Client: What is the target, and where does the binder sit?

Consultant: It is a bacterial DUF5615 domain-containing protein, possibly just one domain of it. The site centres on a strand near its C-terminus, with neighbouring loops and helices. Every structure and outcome here is computed, so changes in binding are predictions rather than measurements.

Client: Here is the target sequence: MHFLLDANMPRSAAGAVRAAGHECTHLRDTPLADASDAEIAEHARAGRLALMTRDFDFADERAYPPEEHAGIAVFWLPETAGADLVVQLVAAFMRENTCIAALPGRLAIVEFGRIRLRPKPAEWS

And the starting design, a 63-residue minibinder: SLEAYLAELEEQGRLVFFFFSPDGNYILVIIDENADSGEPEAEFYNLKSLAEVEAVVREHLAR

Modelled complex:
Amino acid sequence: MHFLLDANMPRSAAGAVRAAGHECTHLRDTPLADASDAEIAEHARAGRLALMTRDFDFADERAYPPEEHAGIAVFWLPETAGADLVVQLVAAFMRENTCIAALPGRLAIVEFGRIRLRPKPAEWS
Amino acid sequence: SLEAYLAELEEQGRLVFFFFSPDGNYILVIIDENADSGEPEAEFYNLKSLAEVEAVVREHLAR
Repeated sequence: MHFLLDANMPRSAAGAVRAAGHECTHLRDTPLADASDAEIAEHARAGRLALMTRDFDFADERAYPPEEHAGIAVFWLPETAGADLVVQLVAAFMRENTCIAALPGRLAIVEFGRIRLRPKPAEWS
Repeated sequence: SLEAYLAELEEQGRLVFFFFSPDGNYILVIIDENADSGEPEAEFYNLKSLAEVEAVVREHLAR
């Protein structure tokens, strides 16, 4: 898969995604470094990029319908969490192959020890 | 007991996976029918102990 890191994600998180065998682009390395949330989401949708962000605005399913996207992953950490902790959570997420395989068309809320997928995968149950 | 709690989730059709991974952790996947969005969601857990598994299962049954 090809992941797009929002500007609020540490650049070093791209290394964790690539180490798991996926392509990764950081938004700040594109012409869209200062784009609005709507422009970022449309770029990800049109390019079939799975979006990784800390911004819960992207969890609004009416604004960003998951079924139109290649995946939206919102990383839930305390605002005081430093880059190292964010990278650790991204690495933990990338190791959960079952969740990664299910991500296209879904919103994932990712925290240490729990990943919530919306909608639930149809084959799960 | 954990056994009884897991059996209750299974009867409700809410237990997707429960197994011990080779990496030394427990994988638990539960369907949450009461998600705030109004649509069912899947909750995927990677847990370090059976005590944590039991706590999660009991919490889901209490919803």

How do they meet?

Consultant: The binder's third strand pairs with the target, its P40, A42, F44 and N46 making backbone hydrogen bonds to target K120, L117, I115 and G113 respectively. Binder E41 and E43 form salt bridges with target R118 and R114, while binder V16, V29 and A42 lie against target W124.

Client: Each round is judged against the incumbent, the best design so far. What does G13Q+E43R do to the starting design?

Consultant: Predicted binding is much weaker, and no reliable complex emerges. Binder G13, in a loop, has no lasting target contact, but E43 pairs with target R114 and rests against R116. An arginine there probably meets repulsion, though the two substitutions aren't separated.

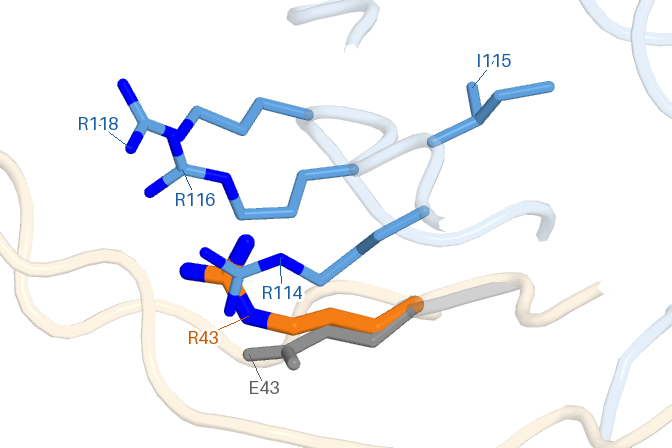
E43R overlaid on the incumbent's pose near target R114, R116 and R118, with the old side chain gray, the new one orange and target residues blue. Only one of the repeated predictions is pictured each time, with dashes for its possible hydrogen bonds; some don't hold up in repeat predictions, and the text doesn't count them.

Client: And E43D alone?

Consultant: Again, predicted binding falls sharply, with no dependable pose. Aspartate keeps the charge but is one carbon shorter, which may make target R114 harder to reach in this design.

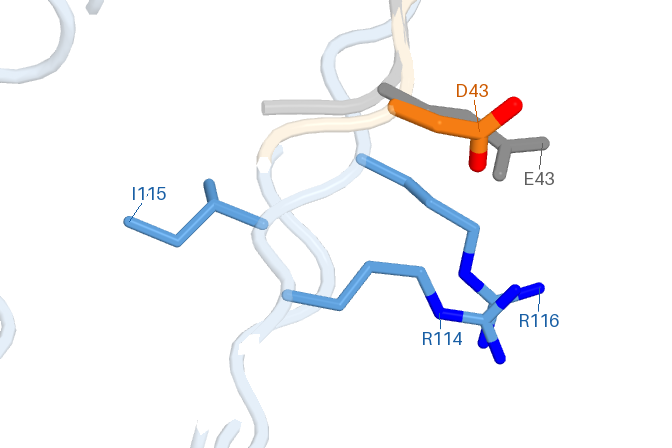
E43D overlaid on the incumbent's pose beside target R114, I115 and R116.

Client: What about S37D+E43D?

Consultant: Far weaker predicted binding, and the binder's placement is uncertain. Its loop residue S37 only grazes target E61, so aspartate could bring like charges together. However, E43D fails this way by itself, leaving the effect of S37D unclear.

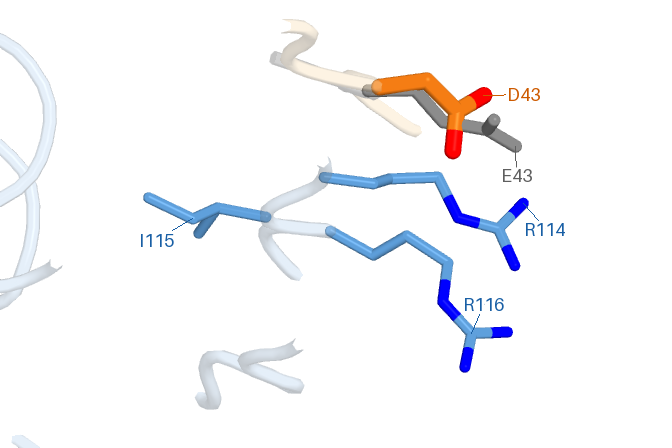
E43D from this pair, overlaid on the incumbent's pose near target R114 and R116.

Client: How does P40I+Y45K fare?

Consultant: It is predicted to bind much more weakly, without a settled pose. Binder P40 packs against target K120, and binder Y45 against target R114. Isoleucine removes proline's backbone constraint, while lysine puts a positive charge beside an arginine. Either could be responsible.

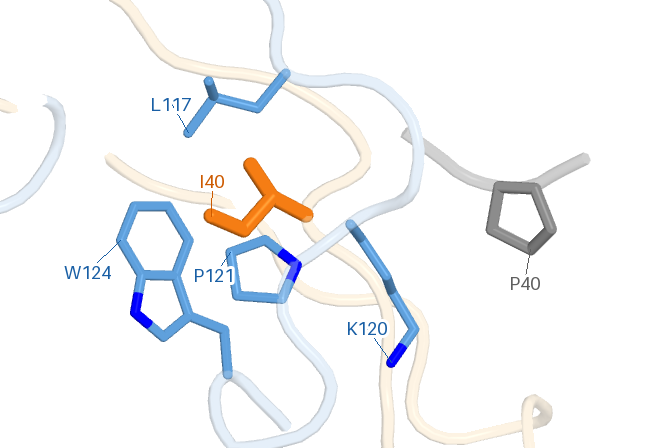
P40I overlaid on the incumbent's pose near target K120, P121 and W124.

Client: And E39W+A42Y?

Consultant: Predicted binding weakens greatly, leaving no trustworthy complex. Both sit on the binder's pairing strand, where E39 brushes target P119 and A42 tucks against target K120 and W124. Tyrosine may be too large for alanine's space, but the tryptophan could also interfere.

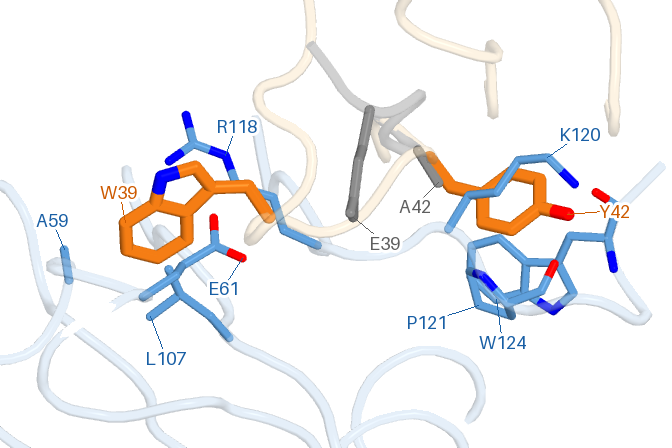
A42Y and E39W overlaid on the incumbent's pose near target E61, K120 and W124.

Client: What happens with E39R+E43D?

Consultant: Predicted binding is stronger, and this becomes the incumbent. Where glutamate hardly met the target, binder R39 forms salt bridges with target E61 and E67. Binder D43 keeps the contacts with target R114 and R116, and binder Y45 gains a hydrogen bond to R114.

Since E43D alone does badly, E39R makes the difference between those two variants, plausibly by anchoring this end of the strand to an acidic patch. Whether D43 now helps or is merely tolerated is unknown.

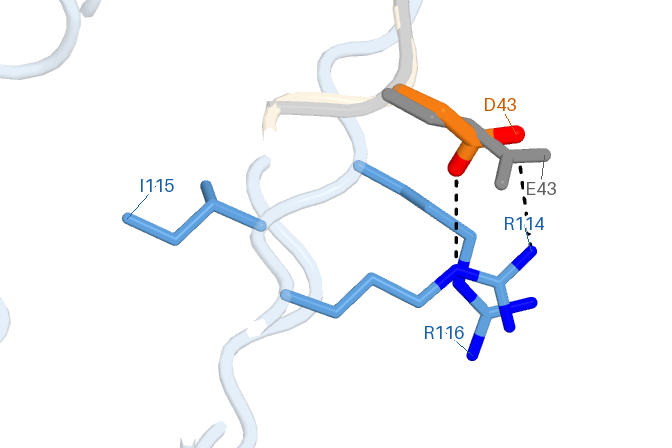
E43D beside target R114, I115 and R116.

Client: From that incumbent, what does R39F do?

Consultant: It makes predicted binding much weaker, and the pose becomes unreliable. Phenylalanine cannot form the salt bridges with target E61 and E67, which supports the idea that this position needs charge rather than just size.

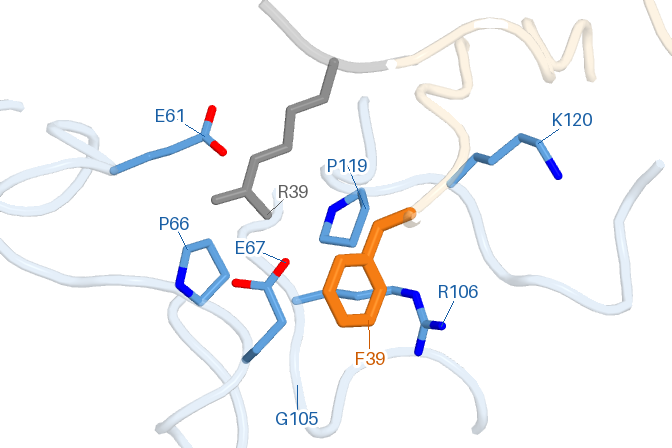
R39F overlaid on the incumbent's pose near target E61, P66 and E67.

Client: And E8R?

Consultant: This gives stronger predicted binding, so E8R joins E39R+E43D in the incumbent. Position 8 lies in the binder's first helix, and neither side chain makes a lasting target contact. The contacts therefore don't explain the gain. Making this acidic binder less negative might help, but that is conjecture.

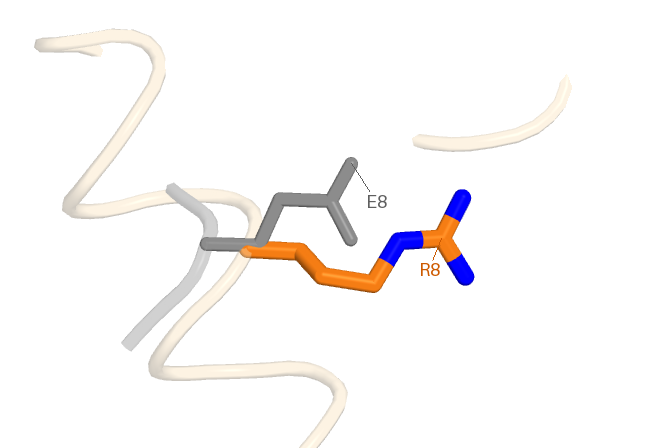
E8R, with no target residue close enough to be drawn.

Client: What about F44W?

Consultant: A large loss in predicted binding, with no convincing pose. In the incumbent, binder F44 nestles among target E96, C99, I115 and W124. The larger ring may suit that space less well and disturb the neighbouring backbone pairing.

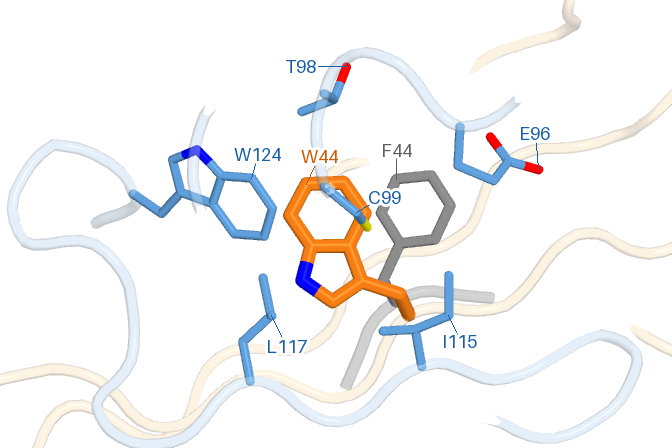
F44W overlaid on the incumbent's pose among target E96, C99, I115 and W124.

Client: How about L15K?

Consultant: Predicted binding is far weaker. Leucine in this binder loop has no regular target contact, whereas lysine reaches target S125. Binder I31 also picks up target W124, and binder E33 gains a salt bridge with target K120. But binder V16 leaves W124, and binder N34 loses both its hydrogen bond to target E61 and its packing on R118. The new contacts apparently don't make up for the old.

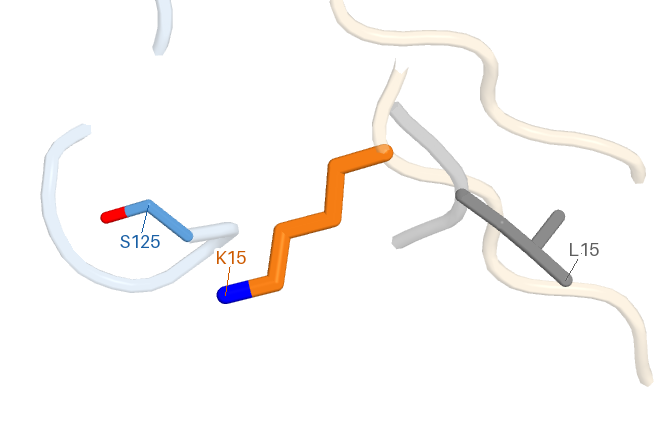
L15K beside target S125.

Client: And I31M+P40A?

Consultant: Predicted binding drops a long way here too. On the binder's second strand, M31 still touches target K120 but loses isoleucine's contact with S125. Binder A40 preserves the backbone bond and packing with K120, while binder N34 loses its bond to target E61. Those changes seem small for such a drop; replacing two constrained residues with more flexible ones may contribute.

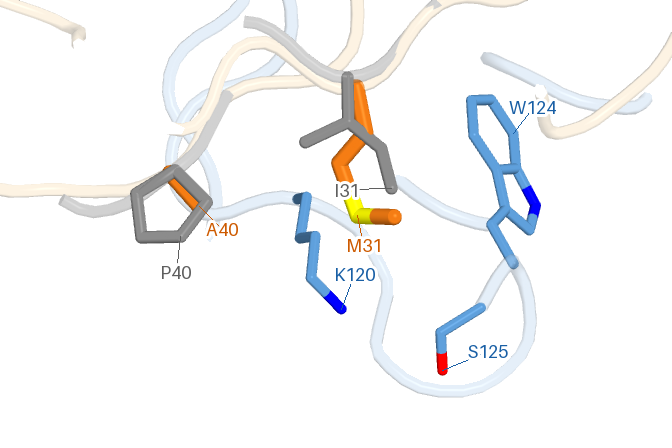
P40A and I31M near target K120, W124 and S125.

Client: What does S37D+F44W give?

Consultant: Weaker predicted binding. Binder W44 retains phenylalanine's contacts and adds a hydrogen bond to target E96 and packing on T98, so tryptophan can fit, at least in this combination. Binder E41 also gains contact with target R116. However, binder D37 sits near the like-charged target E61, and binder N34 loses E61 and R118. Repulsion may be displacing that part of the binder.

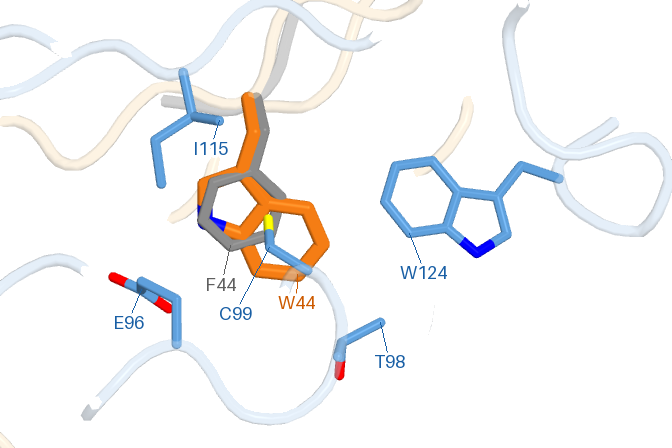
F44W among target E96, T98, C99, I115 and W124.

Client: And A35P+E41T?

Consultant: The prediction is much weaker binding, with no clear docking position. Binder A35 is a loop residue without a steady partner, whereas E41 packs on target R118 and pairs with its charge. Threonine cannot make that salt bridge, though proline might also distort the loop.

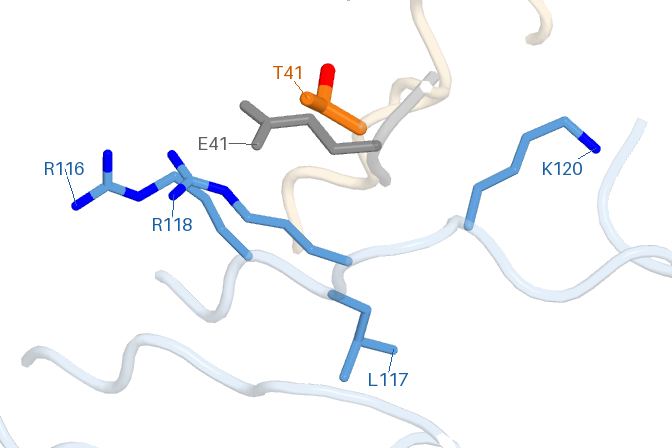
E41T overlaid on the incumbent's pose near target R116, R118 and K120.

Client: What about S37D+E41T?

Consultant: Predicted binding is again much weaker. Binder T41 still touches target R118, but the salt bridge passes to binder D37, which also lies close to the acidic target E61. Binder D43 trades packing on target R116 for a salt bridge, binder R63 approaches that same arginine, and binder N34 loses its contacts. Relocating the acid seems a poor substitute for the original arrangement.

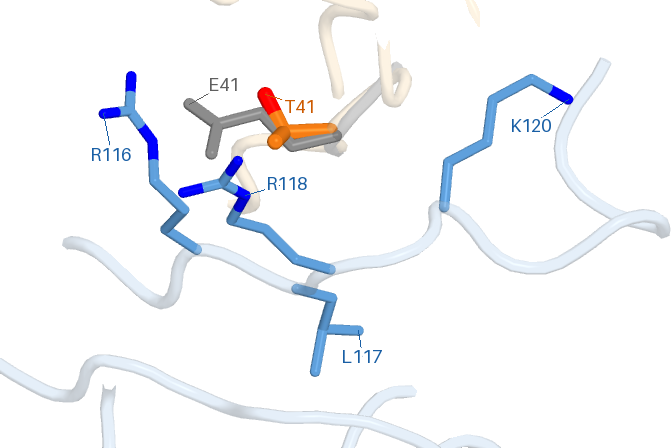
E41T near target R116, L117, R118 and K120.

Client: And E41T+F44W?

Consultant: Predicted binding suffers heavily, and no pose is credible. The pair removes the charge facing target R118 and enlarges the ring beside target C99 and I115. F44W does this badly alone, so little is learned about threonine.

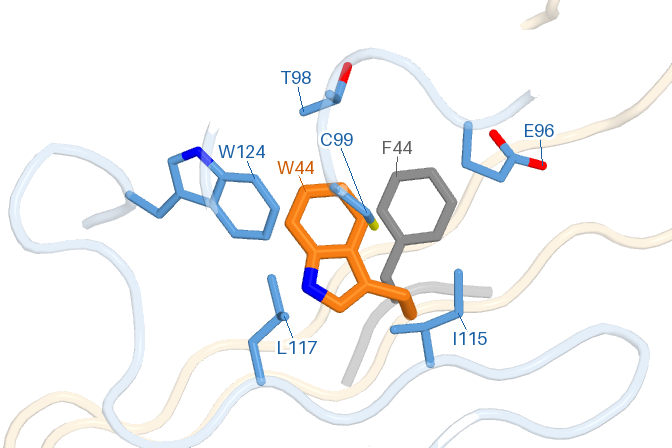
F44W overlaid on the incumbent's pose near target C99, I115 and W124.

Client: How does Y5L+E41T do?

Consultant: Much weaker binding is predicted, with the placement unresolved. Binder Y5, in the first helix, makes no sustained target contact, although it could support the fold. Every variant carrying E41T fares badly, which suggests that glutamate's bridge to target R118 matters, but the substitution never appears alone.

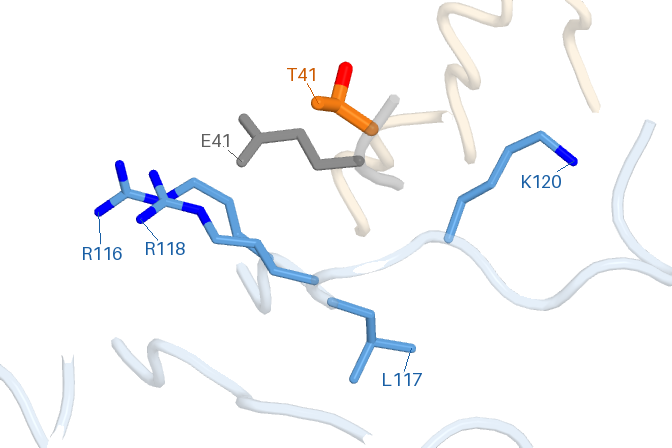
E41T from this pair, overlaid on the incumbent's pose near target R116 and R118.

Client: And I31K+N34L?

Consultant: Predicted binding is weaker. Binder K31 keeps touching target K120 but loses S125, and it puts one lysine beside another. Leucine at binder position 34 cannot hydrogen-bond to target E61 and also leaves R118. Binder E41 gains packing on target R116, apparently too little to compensate. Either substitution could account for the decline.

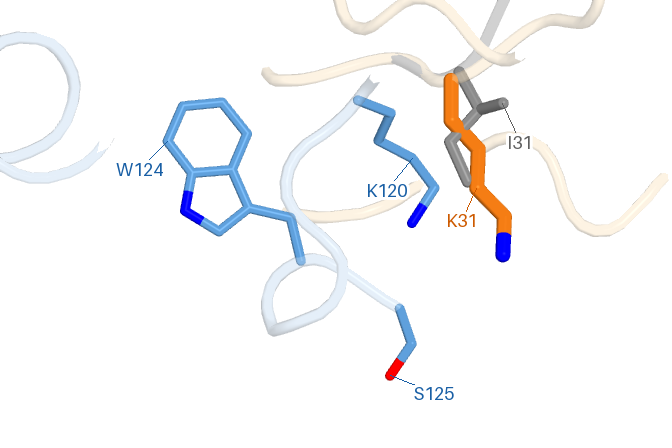
I31K near target K120, W124 and S125.

Client: Which design comes out best overall?

Consultant: The one carrying E8R+E39R+E43D. Its predicted binding is much stronger than the starting design's, and its interface is modelled with confidence.

Its sequence is: SLEAYLARLEEQGRLVFFFFSPDGNYILVIIDENADSGRPEADFYNLKSLAEVEAVVREHLAR

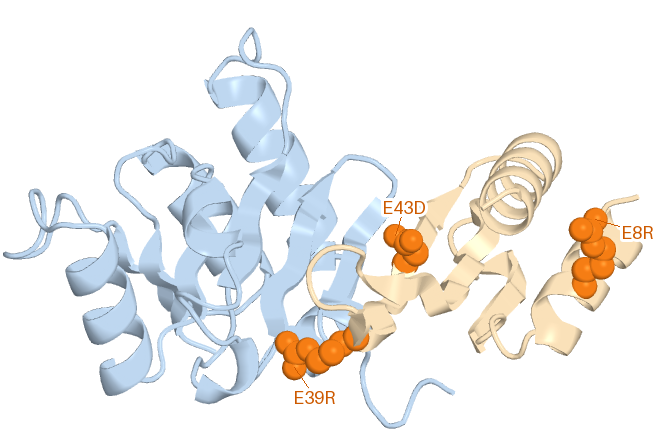
The final complex, with the target pale blue, the binder pale orange and the side chains that differ from the start as orange spheres.

Client: So what does this target want from a binder?

Consultant: The predictions favor a strand paired through binder positions 40, 42, 44 and 46, with charges matched along it. That means arginine at 39 for target E61 and E67, glutamate at 41 for target R118, and an acid at 43 for target R114. Aspartate at 43 succeeds only alongside binder R39.

Around those charges, they favor keeping binder P40, the small A42, F44 against target C99 and I115, and Y45 against target R114. Binder V16, F17 and V29 provide a nonpolar surface for target W124, binder I31 covers target K120 and S125, and binder N34 and N46 offer hydrogen bonds to target E61 and E96. Arginine at binder position 8 is also favored, for reasons the contacts don't reveal.

They argue against phenylalanine at 39, tryptophan at 44 and lysine at 15. Less certainly, since these come only in pairs, they discourage an acid at 37, bulk at 42, loss of the acid at 41, and positive charges at 31, 43 or 45, which face the target's own lysine and arginines.